Biochemist: How does a nanobody grip a surface where charged side chains, which are costly to strip of water, lie beside oily ones? That is the problem posed by this site on a Streptomyces aspartate kinase.

The target sequence is: MEQAKITDIAQDRSEAKITLIGVPTKPSVTGQILRALAVSGLVVGTISQSTNRSADDRIDITFTVPNKLGWRAMTQLMNLRTAFDFDDVLFDDHIGRVSLRGFGMRADPGVLAKFCETLARHRISIDLITTSELQISAVCHDSRLTEAVRALSAAFQLPAVSEPKVPAELGR

The starting nanobody sequence is: QLQLVESGGGLVQAGGSLRLSCTASGSTSAMGWFRQGPGKEREFVAVINLRRNEIYYVDSVKGRFTISRDNAKNTLYLQMNSLKSEDTAVYYCAAIPPGFNEHLYWGKGTRVTVSS

Computed backbone of the complex, before any changes:
């Protein structure tokens, strides 16, 4: 019977998302790809792997990078494509990240459920989601980020991220 | 399917200038230039992010190359000044349509040769 303490909501528009399509499942391939990106100075954010149910036993790897480095990352990955035998690289710089921050998040499963239900009620699709003891973070289309922040602020009864003397937004 | 058509490549003396063009068949959220020199891997040159109105260059071309776009013609340009022999490459236009999880699309390339 642990209750999370929610402290604030953060938003971030400074990232892009890259998806490698059809990466061979050999254990060393992902590490070799990430090392090649690190040599070029790329800082990788959230990483997710999903199973591709192709007959070739391949996976898709999705990760975030700083937006300003996205095209350098794309160059490196296109150069690596033949060497590591992956099928394609997708790029998306229309993403935003909303993070609900606090303590005890993993001990209170109702917080994650409420987070997801709140975004679903506003028809905001979640592309990537991560959880830890300190935050729940979701990637969505950047055009929906302001709405996501407001919806979550209301649902968790937090102060809106607004300026001290001006109400939240025009047209309320 | 987005199609990209490059033009403007050619032979130029070192220290000279050349202007590349790339026309896109449809909407884009970003467009850029890449190049592949003899015996080298393809490398990033410059990009313009149309949605964020941001421009990035690889360090080796800063101050010499200028990327720009004519929105009415849906055409990307690369003005290349003070050309060096190491700029010799096939130059490829690349673009991403607006949308979620989009492909990077490529042109066929245009050859630039810088002679000494």
């Amino acid at each position: 019977m642990e209750q999370a303490k929610i402290t604030d909501i953060a938003q971030d528009r400074s990232e892009a998302k890259i998806t490698l399509i059809g990466v061979p499942t050999k254990p060393s391939v992902t590490g070799q790809i990430l090392r090649a990106l690190a040599v070029s100075g790329l800082v990788v954010g959230t990483i997710s792997q999903s199973t591709n149910r192709s007959a070739d036993d391949r996976i898709d790897i999705t990760f975030t990078v700083p937006n300003k480095l996205g095209w350098r990352a794309m160059t490196q990955l296109m150069n690596l494509r033949t060497a590591f035998d992956f099928d394609d690289v997708l790029f998306d710089d229309h993403i935003g990240r909303v993070s609900l921050r606090g303590f005890g998040m993993r001990a209170d499963p109702g917080v994650l459920a409420k987070f997801c239900e709140t975004l679903a009620r506003h028809r905001i699709s979640i592309d990537l989601i991560t959880t830890s003891e300190l935050q729940i973070s979701a990637v969505c289309h950047d055009s929906r980020l302001t709405e996501a922040v407001r919806a979550l602020s209301a649902a968790f009864q937090l102060p809106a991220v607004s300026e001290p003397k001006v109400p939240a937004e025009l047209g309320r | 399917q987005l199609q990209l058509v490059e033009s403007g490549g050619g032979l130029v003396q070192a220290g000279g200038s050349l202007r590349l063009s790339c026309t896109a068949s449809g909407s884009t959220s970003a467009m850029g230039w890449f190049r592949q020199g003899p015996g080298k891997e393809r490398e990033f040159v410059a990009v313009i992010n149309l949605r964020r109105n941001e421009i990035y260059y690889v360090d080796s071309v800063k101050g010499r190359f200028t990327i720009s776009r004519d929105n009415a013609k849906n055409t990307l340009y690369l003005q290349m000044n003070s050309l060096k022999s190491e700029d010799t490459a096939v130059y490829y236009c690349a673009a991403i349509p607006p949308g979620f999880n989009e492909h990077l699309y490529w042109g066929k390339g245009t050859r630039v040769t810088v002679s000494s």

Structural biologist: All the structures and outcomes here are computed predictions, untested by experiment. Numbering runs sequentially along each chain, not by an antibody scheme. Each candidate is compared with the working design, the best so far, beginning with your nanobody, which has no reliable predicted placement on the target.

Biochemist: Does the binder mutation N101T, in the CDR3 loop, favour binding?

Structural biologist: It is predicted to disfavour it. A branched alcohol replaces an amide, but neither version docks convincingly, so contacts cannot explain why.

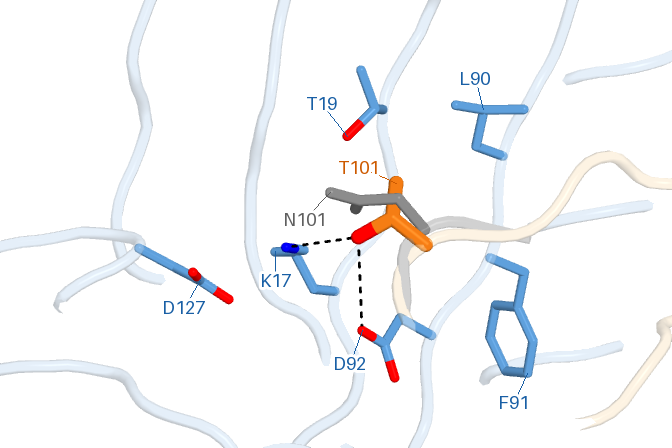
Binder mutation N101T near target K17, F91 and D92, with the old side chain gray, the new one orange and target residues blue. Throughout, dashed lines are the polar contacts of just the one model drawn; a bond that most other predictions lack is treated as absent in the text.

Biochemist: Imagine only R52L, in CDR2. How does affinity compare?

Structural biologist: Predicted affinity is lower. The loop loses a positive charge, though without a dependable complex I can't name a partner for it.

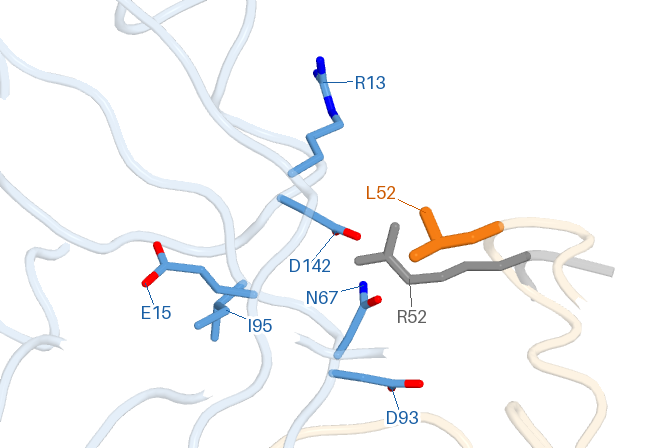
Binder mutation R52L near target R13, E15 and D93.

Biochemist: Is L104H, late in CDR3, a stronger binder?

Structural biologist: No, it is modelled as weaker. Histidine is more polar than leucine, but placement remains unresolved, and the starting sequence is still the working design.

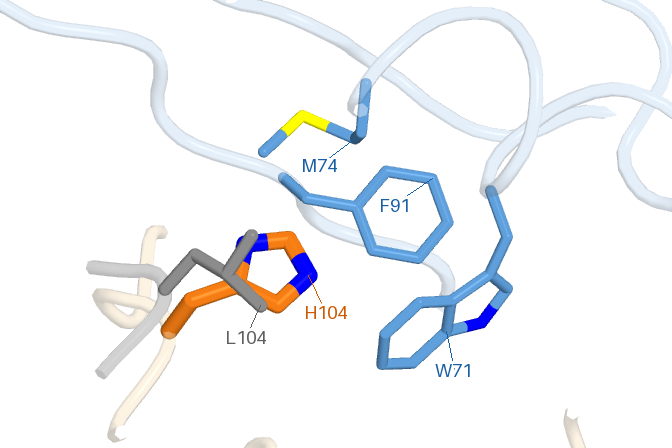
Binder mutation L104H near target W71, M74 and F91.

Biochemist: Were CDR3 to carry E102V, how would the binder fare?

Structural biologist: Far better, by prediction, and this becomes the working design. A defined complex appears, with the binder's V102 backbone hydrogen-bonded to that of target F91, in a strand. Valine suits strand geometry and carries no charge to bury, which may allow this pairing.

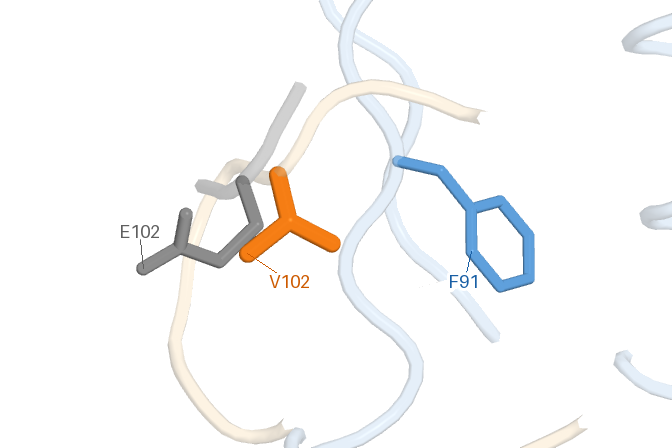
Binder mutation E102V beside target F91.

Biochemist: Does E54A, in CDR2, favour or disfavour binding?

Structural biologist: It favours predicted binding and is kept. The glutamate only grazes target N67, and alanine has no lasting partner. Elsewhere, binder R42, F44 and R52 settle against target M78, T75 and D93 respectively, while binder F34 leaves target W71 and binder R51 loses its salt bridge to target D93. Shedding an unpaired acid near an acidic surface may be the benefit.

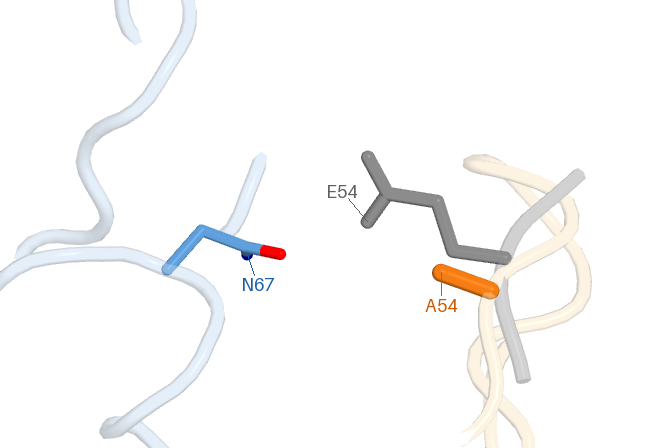
Binder mutation E54A beside target N67.

Biochemist: Picture that design with R52Y. What happens to affinity?

Structural biologist: Computed affinity is far lower. Binder R52 forms a salt bridge with target D93, hydrogen-bonds to the target backbone at R13 and D93, and rests against target N67. Neutral tyrosine cannot reproduce that network, and the binder loses its reliable placement.

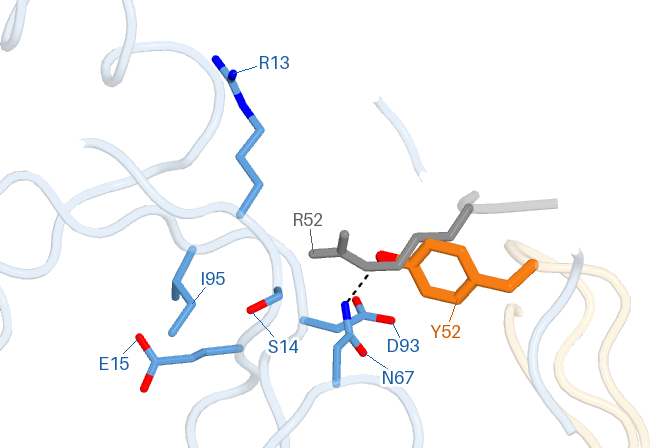
Binder mutation R52Y near target R13, N67 and D93.

Biochemist: Is R52E a stronger binder?

Structural biologist: No, it is predicted to be far weaker, again without a settled complex. Glutamate removes arginine's hydrogen-bond donors and probably repels target D93 and E15.

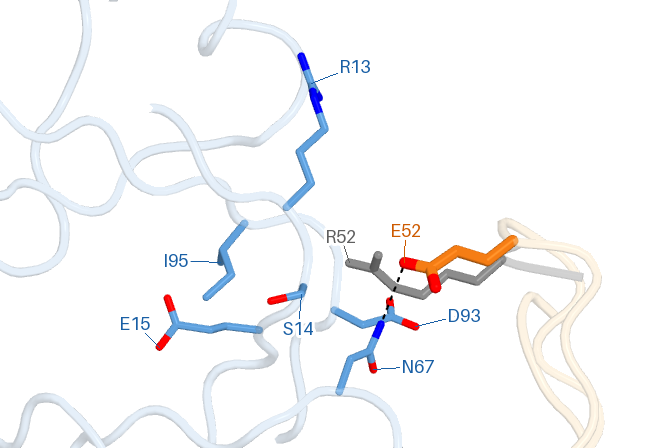
Binder mutation R52E near target E15, N67 and D93.

Biochemist: How would Y56N, just past CDR2, fare?

Structural biologist: It is expected to do worse. The binder's tyrosine lies against target K68, which asparagine scarcely reaches, and binder R42 loses contact with target M78. The ring probably offers lysine's long chain a better resting surface.

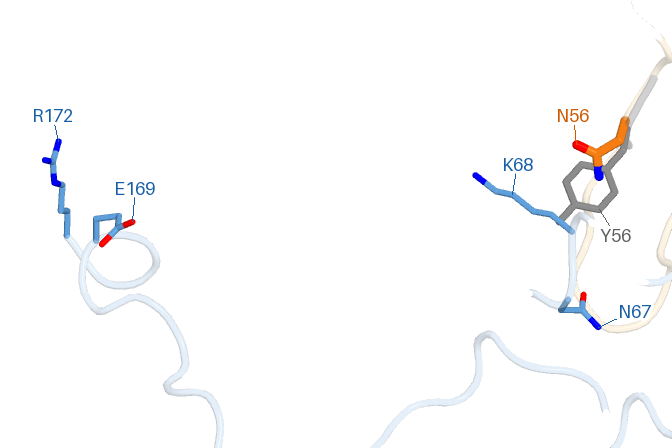
Binder mutation Y56N near target N67 and K68.

Biochemist: Does N101Y help or hinder binding?

Structural biologist: It greatly hinders predicted binding. Binder N101 pairs backbones with target F91 and touches target D92, whereas tyrosine leans on target T19 and L90 instead. Binder F34 and E41 gain contacts along the target helix, while binder R42, F44 and A94 lose some. The bulky ring seems to pull the loop out of its backbone pairing.

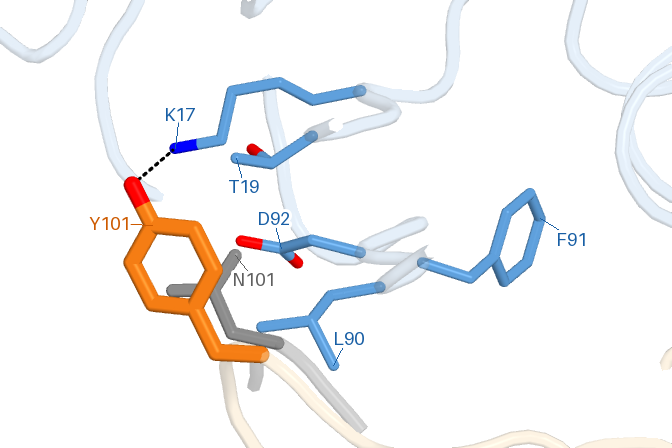
Binder mutation N101Y near target T19, L90 and F91.

Biochemist: Suppose the only difference is F100P, in CDR3. How does affinity compare?

Structural biologist: Modelled affinity is higher, so proline joins the working design. The contacts don't explain it: phenylalanine sits against target D92, H94 and H141, while proline merely brushes target F91, D92 and H94. Proline may stiffen the loop in a useful shape.

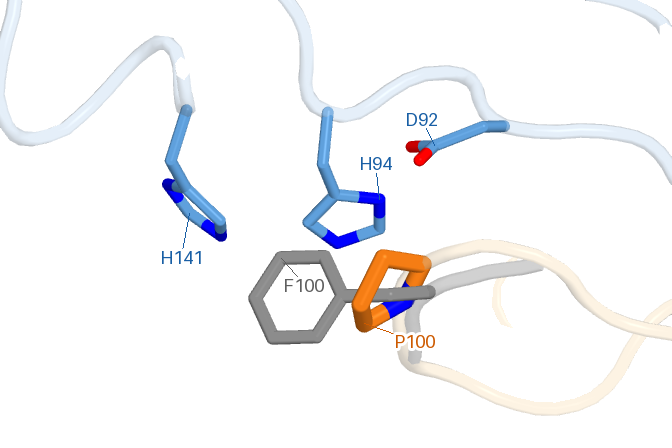
Binder mutation F100P near target D92, H94 and H141.

Biochemist: Is P100E stronger?

Structural biologist: No, it is predicted to bind about as well, so proline stays. Glutamate reaches target D92, H94 and H141, hydrogen-bonding to the last, and binder N101 gains contact with target L90. Repulsion from the target's D92 may cancel those gains.

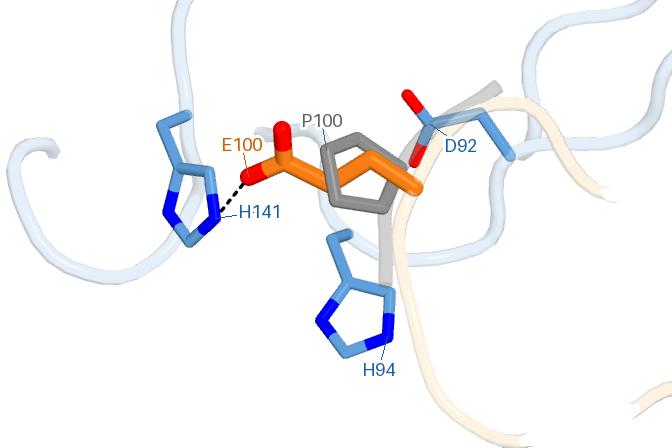
Binder mutation P100E near target D92, H94 and H141.

Biochemist: Were CDR2 to carry R51M, how would it do?

Structural biologist: Far worse, in the prediction. Binder R51 forms a salt bridge with target D142 and hydrogen-bonds to target H94 and the target's D93 backbone. Methionine keeps only the packing against H94, suggesting that a long side chain needs arginine's charged tip here.

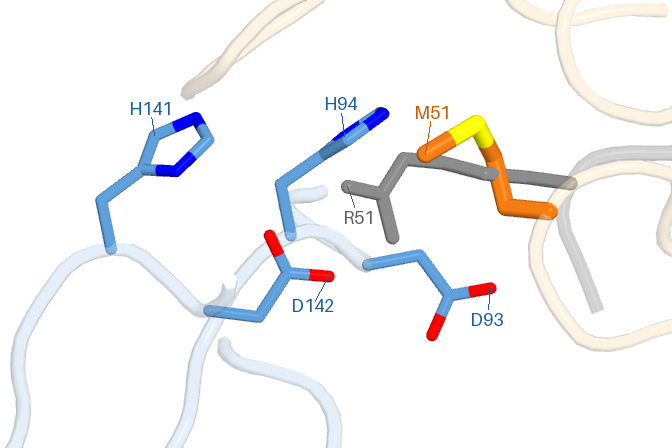
Binder mutation R51M near target D93, H94 and D142.

Biochemist: Does L104I favour binding?

Structural biologist: It is computed to disfavour it. Leucine spans target W71, M74 and M78, but isoleucine retains only M74. Binder F44, A94 and W106 also lose contacts with that helix. Branching nearer the backbone apparently spoils the fit, despite similar hydrophobicity.

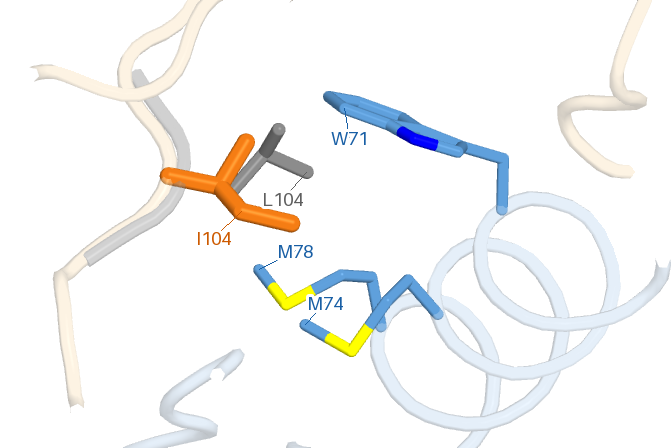
Binder mutation L104I near target W71, M74 and M78.

Biochemist: Imagine R52H alone. Where does affinity go?

Structural biologist: It is predicted to fall sharply. Histidine touches and hydrogen-bonds to target N67, but the salt bridge to target D93 and the bonds to the target backbone at R13, E15 and D93 disappear. It is probably too short and too seldom charged to replace arginine.

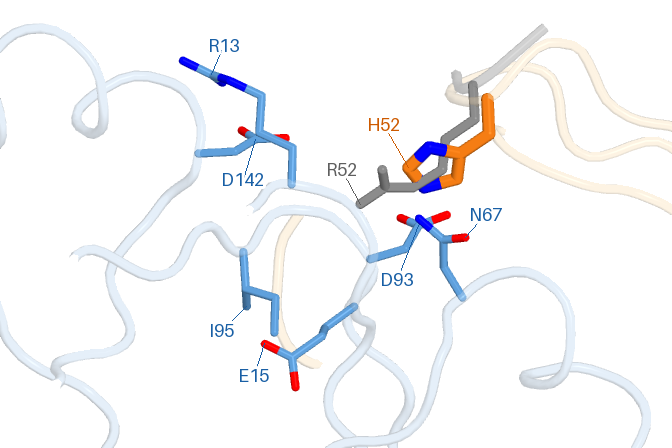
Binder mutation R52H near target R13, E15, N67 and D93.

Biochemist: Is M31E/G32L/P100R/N101D, which changes the CDR1 region and CDR3 together, a stronger binder?

Structural biologist: Yes, it is modelled as stronger and becomes the working design. Binder M31 and G32 only skim target W71; afterwards, E31 has no stable partner, while L32 presses against that ring. Binder R100 reaches beyond proline to lie along target H94 and H141 and form salt bridges with target D92 and D127. Binder D101 keeps the backbone pairing with target F91 and adds a salt bridge to target K17.

There are possible costs. Binder R100 nears target K17 and binder D101 nears target D92, both like-charge pairs. Binder A94 and L104 also leave target W71, and L104 leaves target M74. Since the mutations arrive together, this candidate can't assign credit among them.

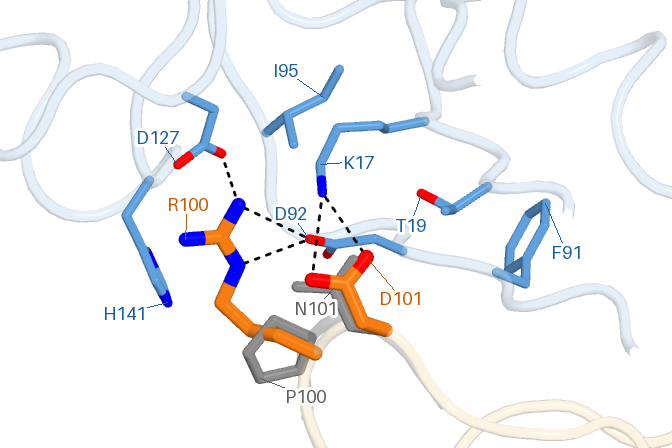
Binder mutations N101D and P100R near target K17, F91, D92 and D127.

Biochemist: How would that design fare with R100T?

Structural biologist: It is expected to fare worse. Threonine still touches target D92 and H94, but loses target H141 and the salt bridges to target D92 and D127. Binder D101 also slips from target D92. This suggests that arginine's reach and charge contribute in this setting.

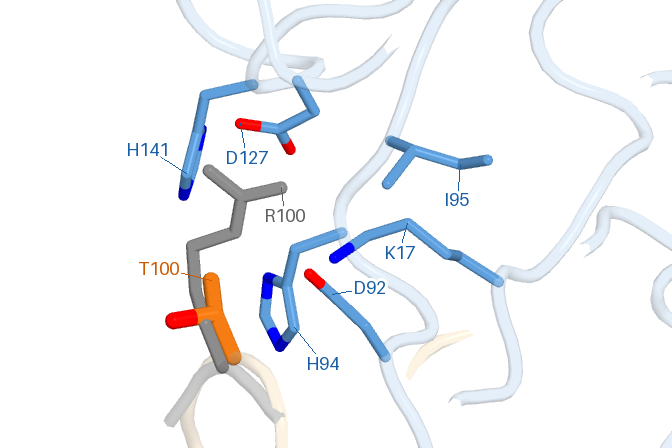
Binder mutation R100T near target D92, H94, D127 and H141.

Biochemist: Does A30Y, in CDR1, favour or disfavour binding?

Structural biologist: It disfavours predicted binding. Tyrosine keeps alanine's contact with target W71, reaches target F91 and hydrogen-bonds to target D93, which also gains a salt bridge from binder R51. However, binder F34 shifts from target M78 to T75, and binder E41 and R42 lose their packing against target N79 and M78 respectively. The larger ring may tilt the nanobody away from that end of the helix.

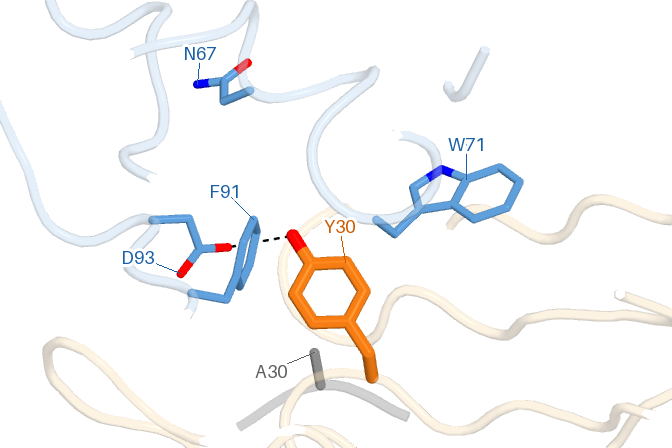
Binder mutation A30Y near target W71, F91 and D93.

Biochemist: Which design ranks highest overall?

Structural biologist: The one carrying M31E/G32L/E54A/F100R/N101D/E102V relative to the start. It is predicted to bind far better, with a confidently modelled interface.

Its sequence is: QLQLVESGGGLVQAGGSLRLSCTASGSTSAELWFRQGPGKEREFVAVINLRRNAIYYVDSVKGRFTISRDNAKNTLYLQMNSLKSEDTAVYYCAAIPPGRDVHLYWGKGTRVTVSS

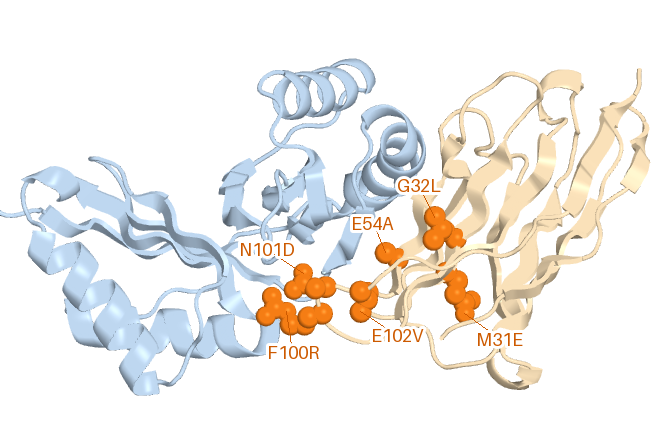
The whole final complex, with the target pale blue, the binder pale orange and side chains that differ from the start as orange spheres.

Biochemist: So what does this target want from a binder?

Structural biologist: The predictions favour arginines at binder positions 51 and 52, meeting target D142 and D93 and nearby backbone. Arginine also suits binder position 100, facing target D92 and D127, although proline's advantage over phenylalanine suggests that loop shape matters too. They favour binder positions 101 and 102 pairing backbones with target F91, using asparagine or aspartate followed by valine.

Along the target helix, W71 and M78 take hydrophobic partners: binder A30, L32, F44, V47 and I96 for the first, and binder F34 and W106 for the second. Binder Y56 and L104 are preferred to the replacements tried.

On the binder, the predictions argue against replacing the CDR2 arginines, keeping glutamate at 54 or 102, and placing threonine at 101 or tyrosine at 30 or 101, even where the ring adds local contacts.